# Substitutions in a nanobody against a DUF7674 domain-containing protein

The target is a DUF7674 domain-containing protein from Spirosoma.

Target sequence: MRTTIDQTNLRQLLAEQIPEAAATFKALPGGTSVFVTLHKLCEVTSVLAHQNRFRAVKHCLLAAEDLLLHAEPRISNAVCSVYVFQLSRLLDKRDARAEVIHYLLPKALRAEYRRQITSCLP

Starting nanobody, numbered sequentially along the chain: QVQLQESGGGLVQPGGSLRLSCAASGFISDDNFPRWYRQAPGEEREFVAFIIESLGAINYADSVKGRFTISRDNGKNTLYLQMNSLKPEDTAVYFCVAGQPGGGESWGQGTQVTVSS

In silico complex, binder last:
Amino acid sequence: MRTTIDQTNLRQLLAEQIPEAAATFKALPGGTSVFVTLHKLCEVTSVLAHQNRFRAVKHCLLAAEDLLLHAEPRISNAVCSVYVFQLSRLLDKRDARAEVIHYLLPKALRAEYRRQITSCLP
Amino acid sequence: QVQLQESGGGLVQPGGSLRLSCAASGFISDDNFPRWYRQAPGEEREFVAFIIESLGAINYADSVKGRFTISRDNGKNTLYLQMNSLKPEDTAVYFCVAGQPGGGESWGQGTQVTVSS
């Protein structure tokens, strides 16, 4: 099951791994694209961070890490191109919340973030 | 609404120590994201330290690492900042900050720390 994370089970997996946002992911229509779903995950991460719910933020980051490492290529690629890309706007801020998220980043997500910011160097 | 009041500031010589306290009017937990900021004259407010005990997440601005220690008293709604080896560049008004249940943030009035010979 875990090696076959695809569009049909993505929403349920996220709801299970992120209890604090389970209702949000369960409310997404059946057939919601991987792209839209991961955009929603980033929105949820941002909202929870602004609410100072950092245990829930860690659950979001760990769920994204799991998808990056174990989901089918379409989903793992979207973690990079949608989730990490959008999350970088939050990570690049000079404030205490950004510092917490940097501290909490799991290893693979951290590596992907670093890859993205260095690919924009002159 | 959580109200915050800092104390423990003062005039101290370089190399000295101060302990700042922040008393909250209500319960402070990790969900309030308790932290310290400071503001020197003519400068923007600067992050100093945060503490999220349940996650083991305690971190500091690079300029104070190894010299300052943030802590809290779980039973007393108090946030602390122990400041050792103080330098003239630590001179600032120090603020404690905590989130409100309805959103937004509460800031204390600030306490002045002056490090001078």

All structures and changes in binding described here come from computation, not experiment.

## Step 1: Asn32Gln

Asn32Gln, in the binder's CDR1 loop, is predicted to diminish binding sharply. Asn32 only grazes target Asn52, yet with glutamine, one methylene longer, the nanobody cannot be placed reliably. So slight a contact does not explain the loss. The starting design remains the baseline, the best design so far, on which each new substitution is made.

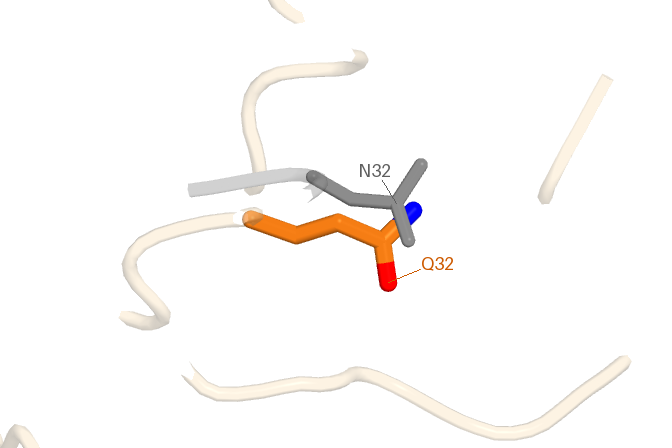
Asn32Gln, with the old side chain gray and the new one orange; target residues, blue when drawn, are too distant here. In every panel, a dashed line is a polar contact in that particular model; the text follows the consensus of the predictions, so the two can differ.

## Step 2: Phe50Leu and Ala57Val

With Phe50Leu and Ala57Val together in CDR2, predicted binding is much weaker. In the baseline, Phe50 rests against target Glu99 and Val100, and Ala57 against target Tyr103, all on one helix. The variant has no dependable docking position. Either losing the ring or adding a branch could be responsible, and both are discarded.

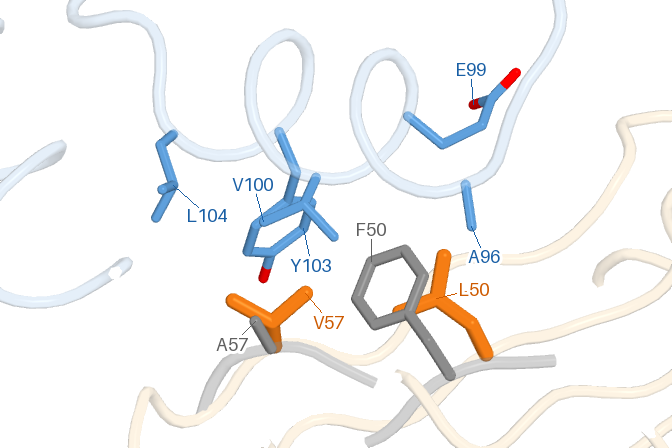
Phe50Leu and Ala57Val beside target Glu99, Val100 and Tyr103.

## Step 3: Phe33Tyr and Gly99Tyr

Pairing Phe33Tyr in CDR1 with Gly99Tyr in CDR3 is predicted to diminish binding greatly. Phe33 nestles among target Asn52, Phe54, Ala96, Arg97 and Val100, while binder Gly99 just reaches Asn52. The variant's placement is uncertain. An added hydroxyl or a whole new ring may crowd this patch, but their effects cannot be separated.

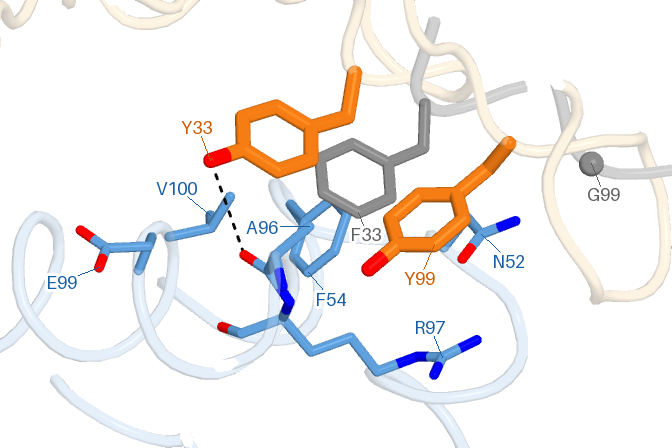
Phe33Tyr and Gly99Tyr with target Asn52, Phe54, Arg97 and Val100.

## Step 4: Ile52Gly

Ile52Gly in CDR2 leaves predicted binding far weaker. Isoleucine contacts the target's hydrophobic Phe54 and Val100. Glycine has no side chain to cover them, which may be why no convincing complex emerges.

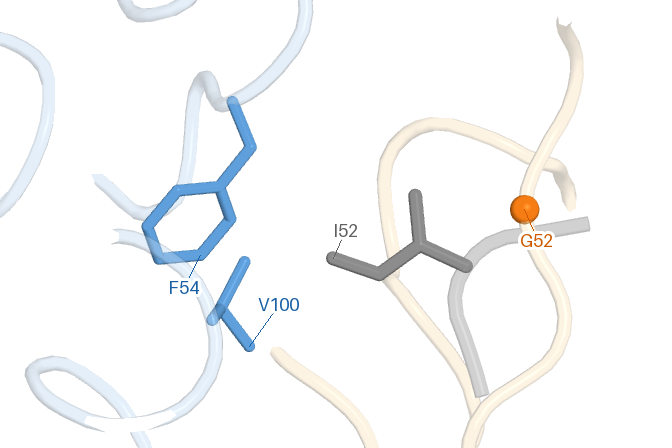
Ile52Gly next to target Phe54 and Val100.

## Step 5: Phe33Gln

Phe33Gln is predicted to diminish binding severely. The ring that lay among target Phe54, Ala96, Val100 and their neighbours becomes a polar amide, and the binding geometry is no longer clear. Burying an amide is costly without hydrogen-bond partners, so this site probably prefers a nonpolar side chain.

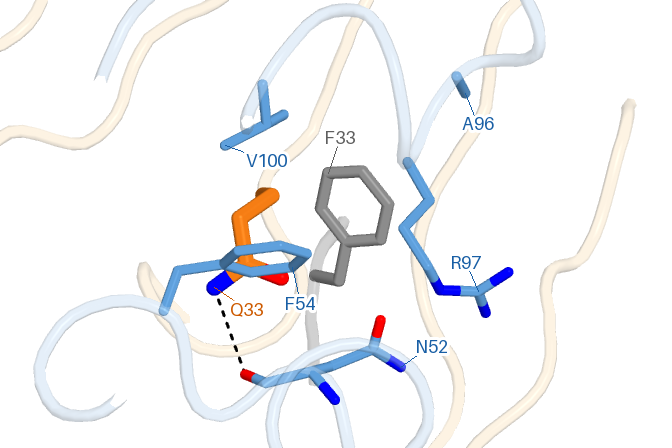
Phe33Gln among target Asn52, Phe54, Ala96, Arg97 and Val100.

## Step 6: Asn32Thr

After Asn32Thr, predicted binding is essentially unchanged. Threonine makes no lasting contact with the target, so the faint touch on target Asn52 appears dispensable. The baseline keeps asparagine.

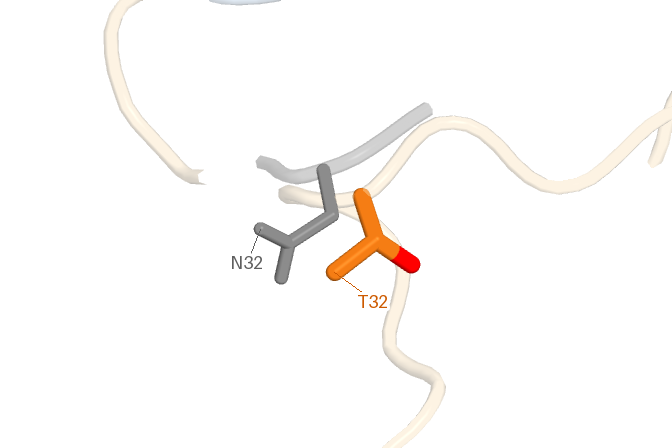
Asn32Thr, with no target residue near enough to draw.

## Step 7: Ile52Arg

With Ile52Arg, predicted binding is much weaker. A long, charged side chain replaces the one covering target Phe54 and Val100, and the nanobody finds no trustworthy orientation. Taken with the glycine result, this suggests a need for compact hydrophobic bulk.

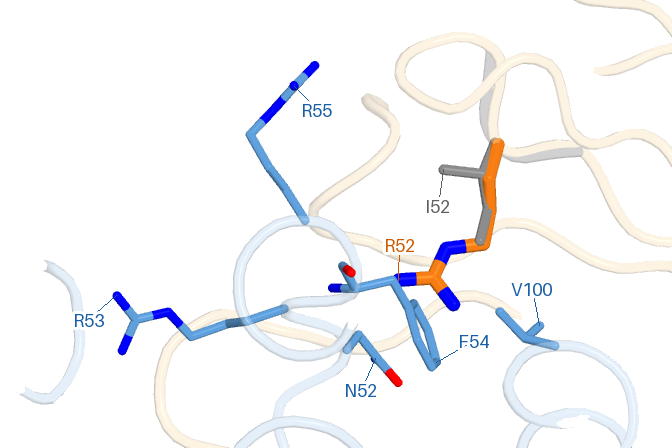
Ile52Arg laid onto the earlier pose, near target Phe54, Arg55 and Val100.

## Step 8: Gly99Ser and Glu105Asp

Together, the CDR3 substitutions Gly99Ser and Glu105Asp are predicted to boost binding. Serine forms a hydrogen bond with target Asn52, which glycine hardly reached. The shorter Asp105 gives up glutamate's salt bridge to target Arg97 and only brushes that residue. The new hydrogen bond is a plausible source of the gain, but neither change is tested alone. Both enter the baseline.

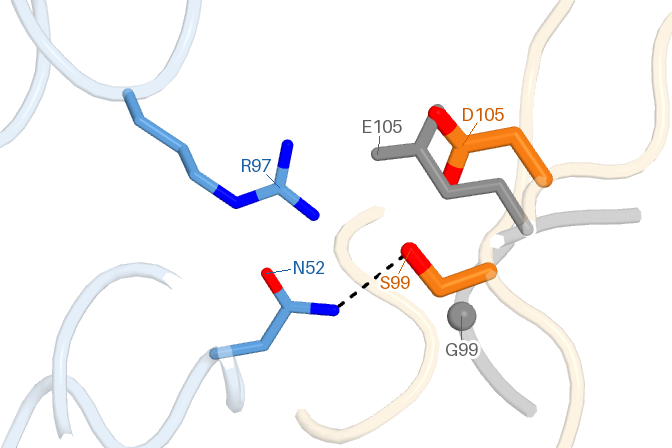
Gly99Ser and Glu105Asp with target Asn52 and Arg97.

## Step 9: Ile58Leu and Ser99Glu

Combining Ile58Leu in CDR2 with Ser99Glu makes predicted binding far weaker. Ile58 only skims target Tyr103, whereas Ser99 hydrogen-bonds to target Asn52. Glutamate may be too large or too charged for serine's place, but the modelled complex is unreliable and leucine could share the blame.

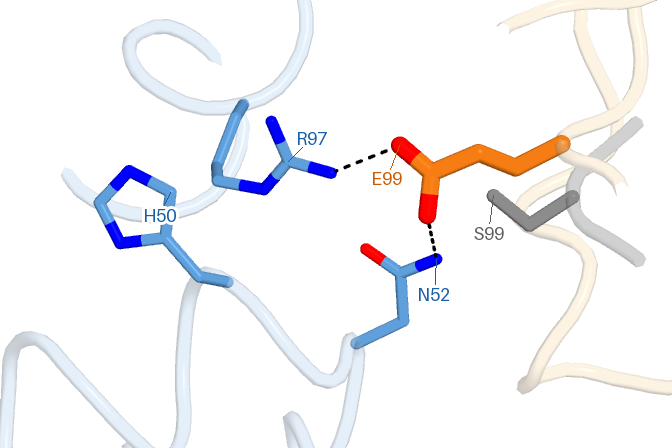
Ser99Glu near target His50, Asn52 and Arg97.

## Step 10: Gly56Leu

Gly56Leu in CDR2 leaves predicted binding about the same. A marginal contact with target Tyr103 becomes a hydrogen bond from the binder's backbone, and binder Asp105 gains a salt bridge to target Arg97. These extra contacts bring no evident benefit, and glycine stays.

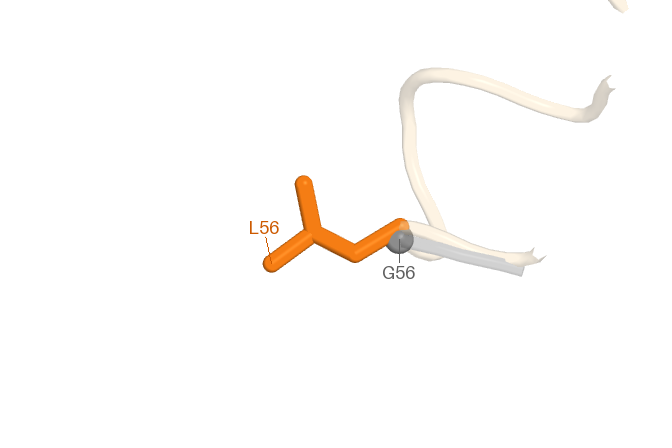
Gly56Leu, with no target residue close enough to show.

## Step 11: Asp30Ile

Asp30Ile in CDR1 is predicted to diminish binding. Aspartate lightly touches target Asn52, while isoleucine has no consistent partner. That small difference hardly accounts for the result.

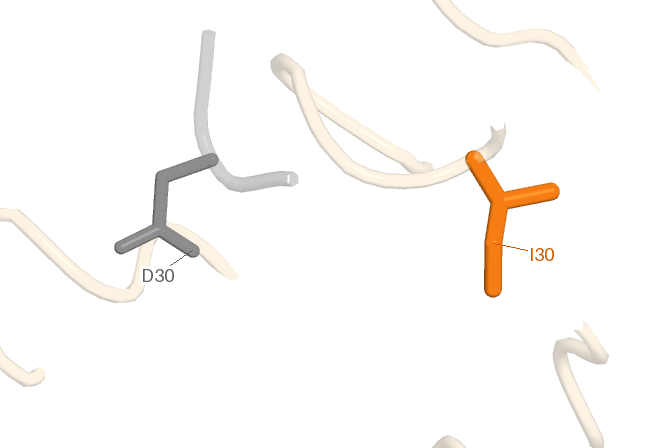
Asp30Ile, with the old binder laid onto the new pose and no target residue in range.

## Step 12: Phe50Lys

Predicted binding is far weaker with Phe50Lys. In the current baseline, the ring spans target Glu99, Val100 and Tyr103. Lysine could in principle pair with that glutamate, but no credible bound arrangement appears. A broad nonpolar surface seems to matter more here than complementary charge.

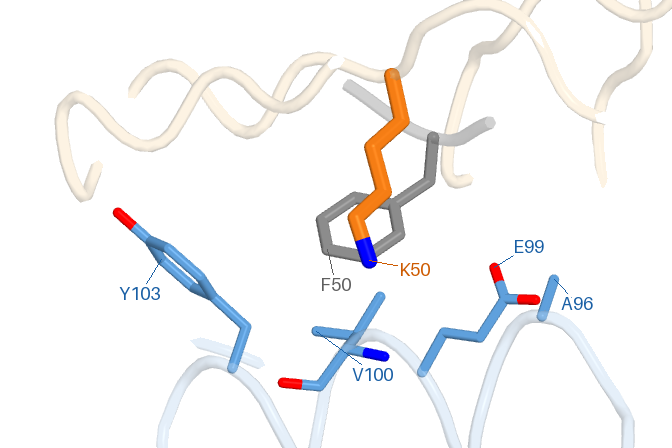
Phe50Lys facing target Ala96, Glu99, Val100 and Tyr103.

## Step 13: Asp30Gln

Asp30Gln gives weaker predicted binding. Like isoleucine, glutamine loses the glancing contact with target Asn52. Both replacements remove a negative charge, so aspartate may help through longer-range electrostatics or loop shape, although the contacts establish neither.

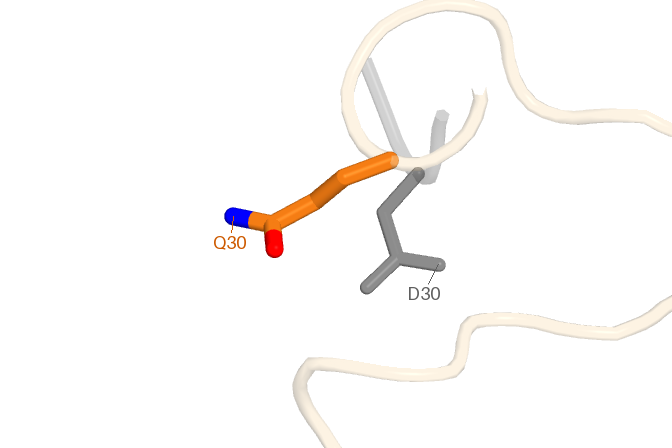
Asp30Gln, with no target residue nearby to draw.

## Step 14: Ala57Met

Ala57Met is predicted to diminish binding. Methionine retains alanine's contact with target Tyr103 and also reaches target Val100, but binder Phe50 and Asn59 both lose their hold on Tyr103. The larger side chain appears to gain contact at its neighbours' expense.

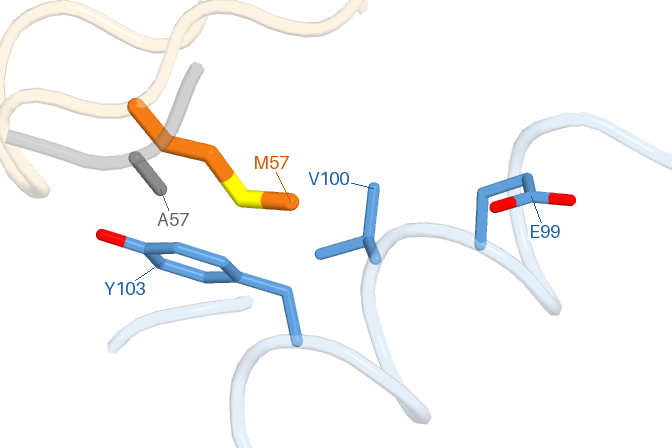
Ala57Met beside target Glu99, Val100 and Tyr103.

## Step 15: Ala57Thr

With Ala57Thr, predicted binding is much weaker. Alanine's methyl group sits against target Tyr103, whereas the threonine variant cannot be positioned with confidence. Threonine branches next to the backbone, as does the valine of step 2, and may be harder to accommodate than flexible methionine. Alanine stays.

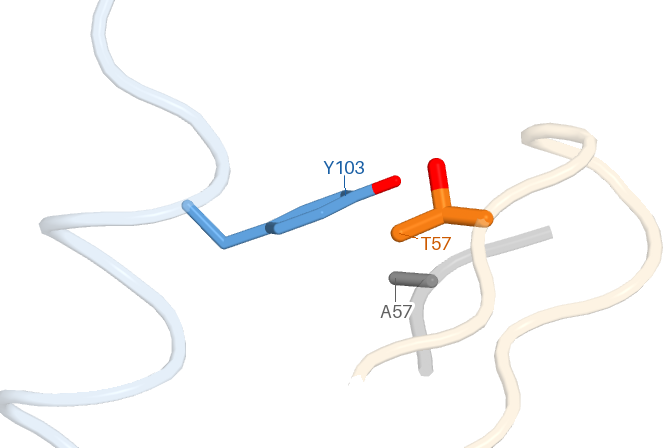
Ala57Thr next to target Tyr103.

## Step 16: Arg35Met

Arg35Met in CDR1 is predicted to boost binding. Arginine held a positive charge close to target Arg97. Neutral methionine instead lies against target Ala96, and relief of the repulsion probably helps.

The surrounding interface also shifts. Binder Glu44 gains a salt bridge to target Arg94, and the backbones of binder Ser99 and Gln100 gain hydrogen bonds to target Asn52 and Arg97, respectively. Binder Tyr37 and Phe47 lose contacts with target Ala96, as does binder Ile52 with target Phe54. Met35 joins the baseline.

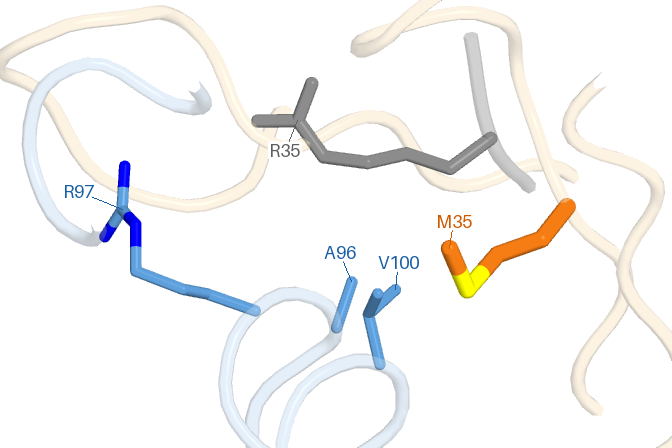
Arg35Met with target Ala96, Arg97 and Val100.

## Step 17: Asp105Leu

Asp105Leu makes predicted binding far weaker. Although close to the like-charged target Asp95, aspartate now hydrogen-bonds to the backbone of target Ala96. Leucine cannot do so, and scarcely meets Ala96 and Arg97.

Binder Ser99 also loses hydrogen bonds to target Asn52 and Arg97, and binder Phe50 leaves target Glu99. New contacts with Asn52 from binder Ser99 and Gly104 do not appear to compensate. Aspartate, which is retained, may anchor a polar network worth more than the repulsion costs.

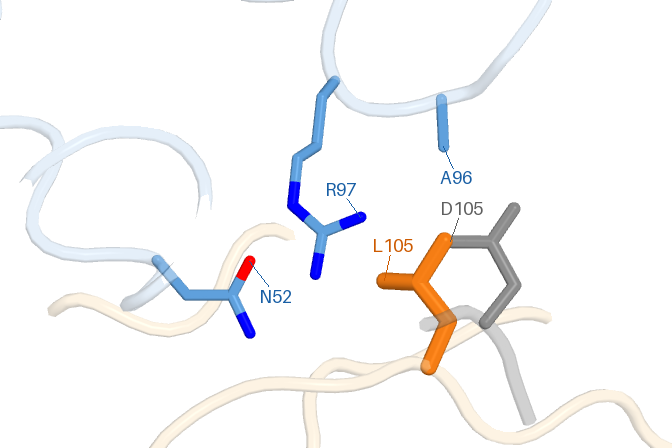
Asp105Leu near target Asn52, Ala96 and Arg97, with the old binder laid onto the new pose.

## Step 18: Ser99Gln

Ser99Gln is predicted to diminish binding greatly. The backbone hydrogen bond to target Asn52 survives, but serine's bond to target Arg97 is exchanged for packing against target Ala96. A short side chain probably suits this spot, with glutamine carrying its polar group too far out.

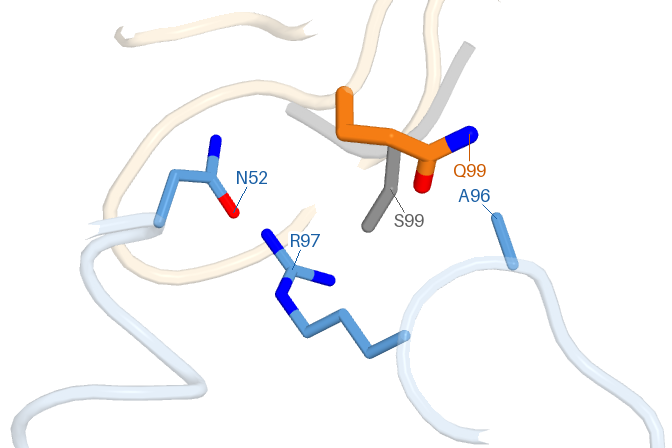
Ser99Gln among target Asn52, Ala96 and Arg97.

## Step 19: Phe33Leu

With Phe33Leu, predicted binding is stronger. In this baseline, Phe33 no longer holds a stable contact with the target. Leucine occupies the patch the ring originally covered: target Asn52, Phe54, Ala96, Arg97 and Val100. Binder Met35 also reaches target Glu99, while binder Ser99 loses its bond to Arg97 and binder Pro101 leaves target Gln51.

Leucine is nonpolar, unlike glutamine, and smaller than phenylalanine or tyrosine, so it may fit the shifted interface better. It is carried forward.

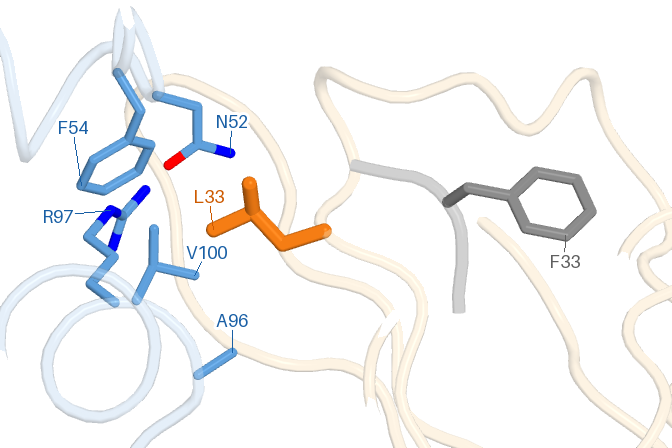
Phe33Leu among target Asn52, Phe54, Ala96, Arg97 and Val100, with the old binder laid onto the new pose.

## What the target wants from a binder

The best design carries Phe33Leu, Arg35Met, Gly99Ser and Glu105Asp. Its predicted binding is far stronger than that of the starting nanobody, and its interface is modelled with confidence.

Final sequence: QVQLQESGGGLVQPGGSLRLSCAASGFISDDNLPMWYRQAPGEEREFVAFIIESLGAINYADSVKGRFTISRDNGKNTLYLQMNSLKPEDTAVYFCVASQPGGGDSWGQGTQVTVSS

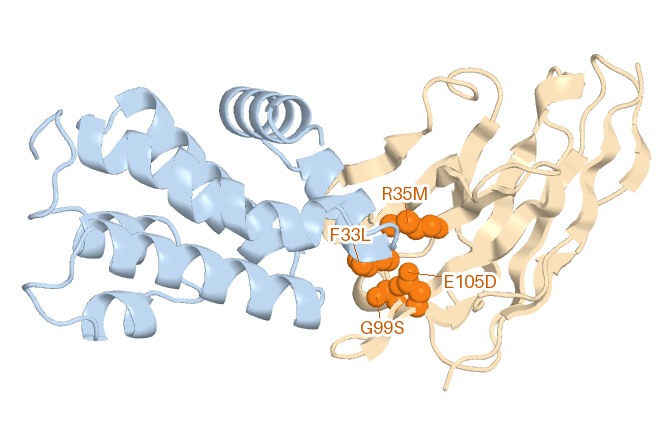
The final complex, with the target pale blue, the binder pale orange and the changed side chains as orange spheres.

The predictions favor a hydrophobic core against target Phe54, Ala96, Val100 and Tyr103. On the binder, that means leucine at 33, neutral methionine at 35, an aromatic ring at 50, isoleucine at 52 and a small alanine at 57. Beside this core, they favor short polar side chains in CDR3: Ser99 bonds to target Asn52 and Asp105 to the backbone of target Ala96, while the loop's own backbone engages target His50, Asn52 and Arg97. Binder Asp30 is also preferred, for unclear reasons.

They disfavor a positive charge at binder position 35 near target Arg97, polar or charged replacements in the core, removal of the side chain at 52, extra bulk at 57, long side chains at 99 and leucine at 105. Peripheral positions still need care: position 56 tolerates leucine and 32 tolerates threonine, but glutamine at 32 is predicted to diminish binding sharply.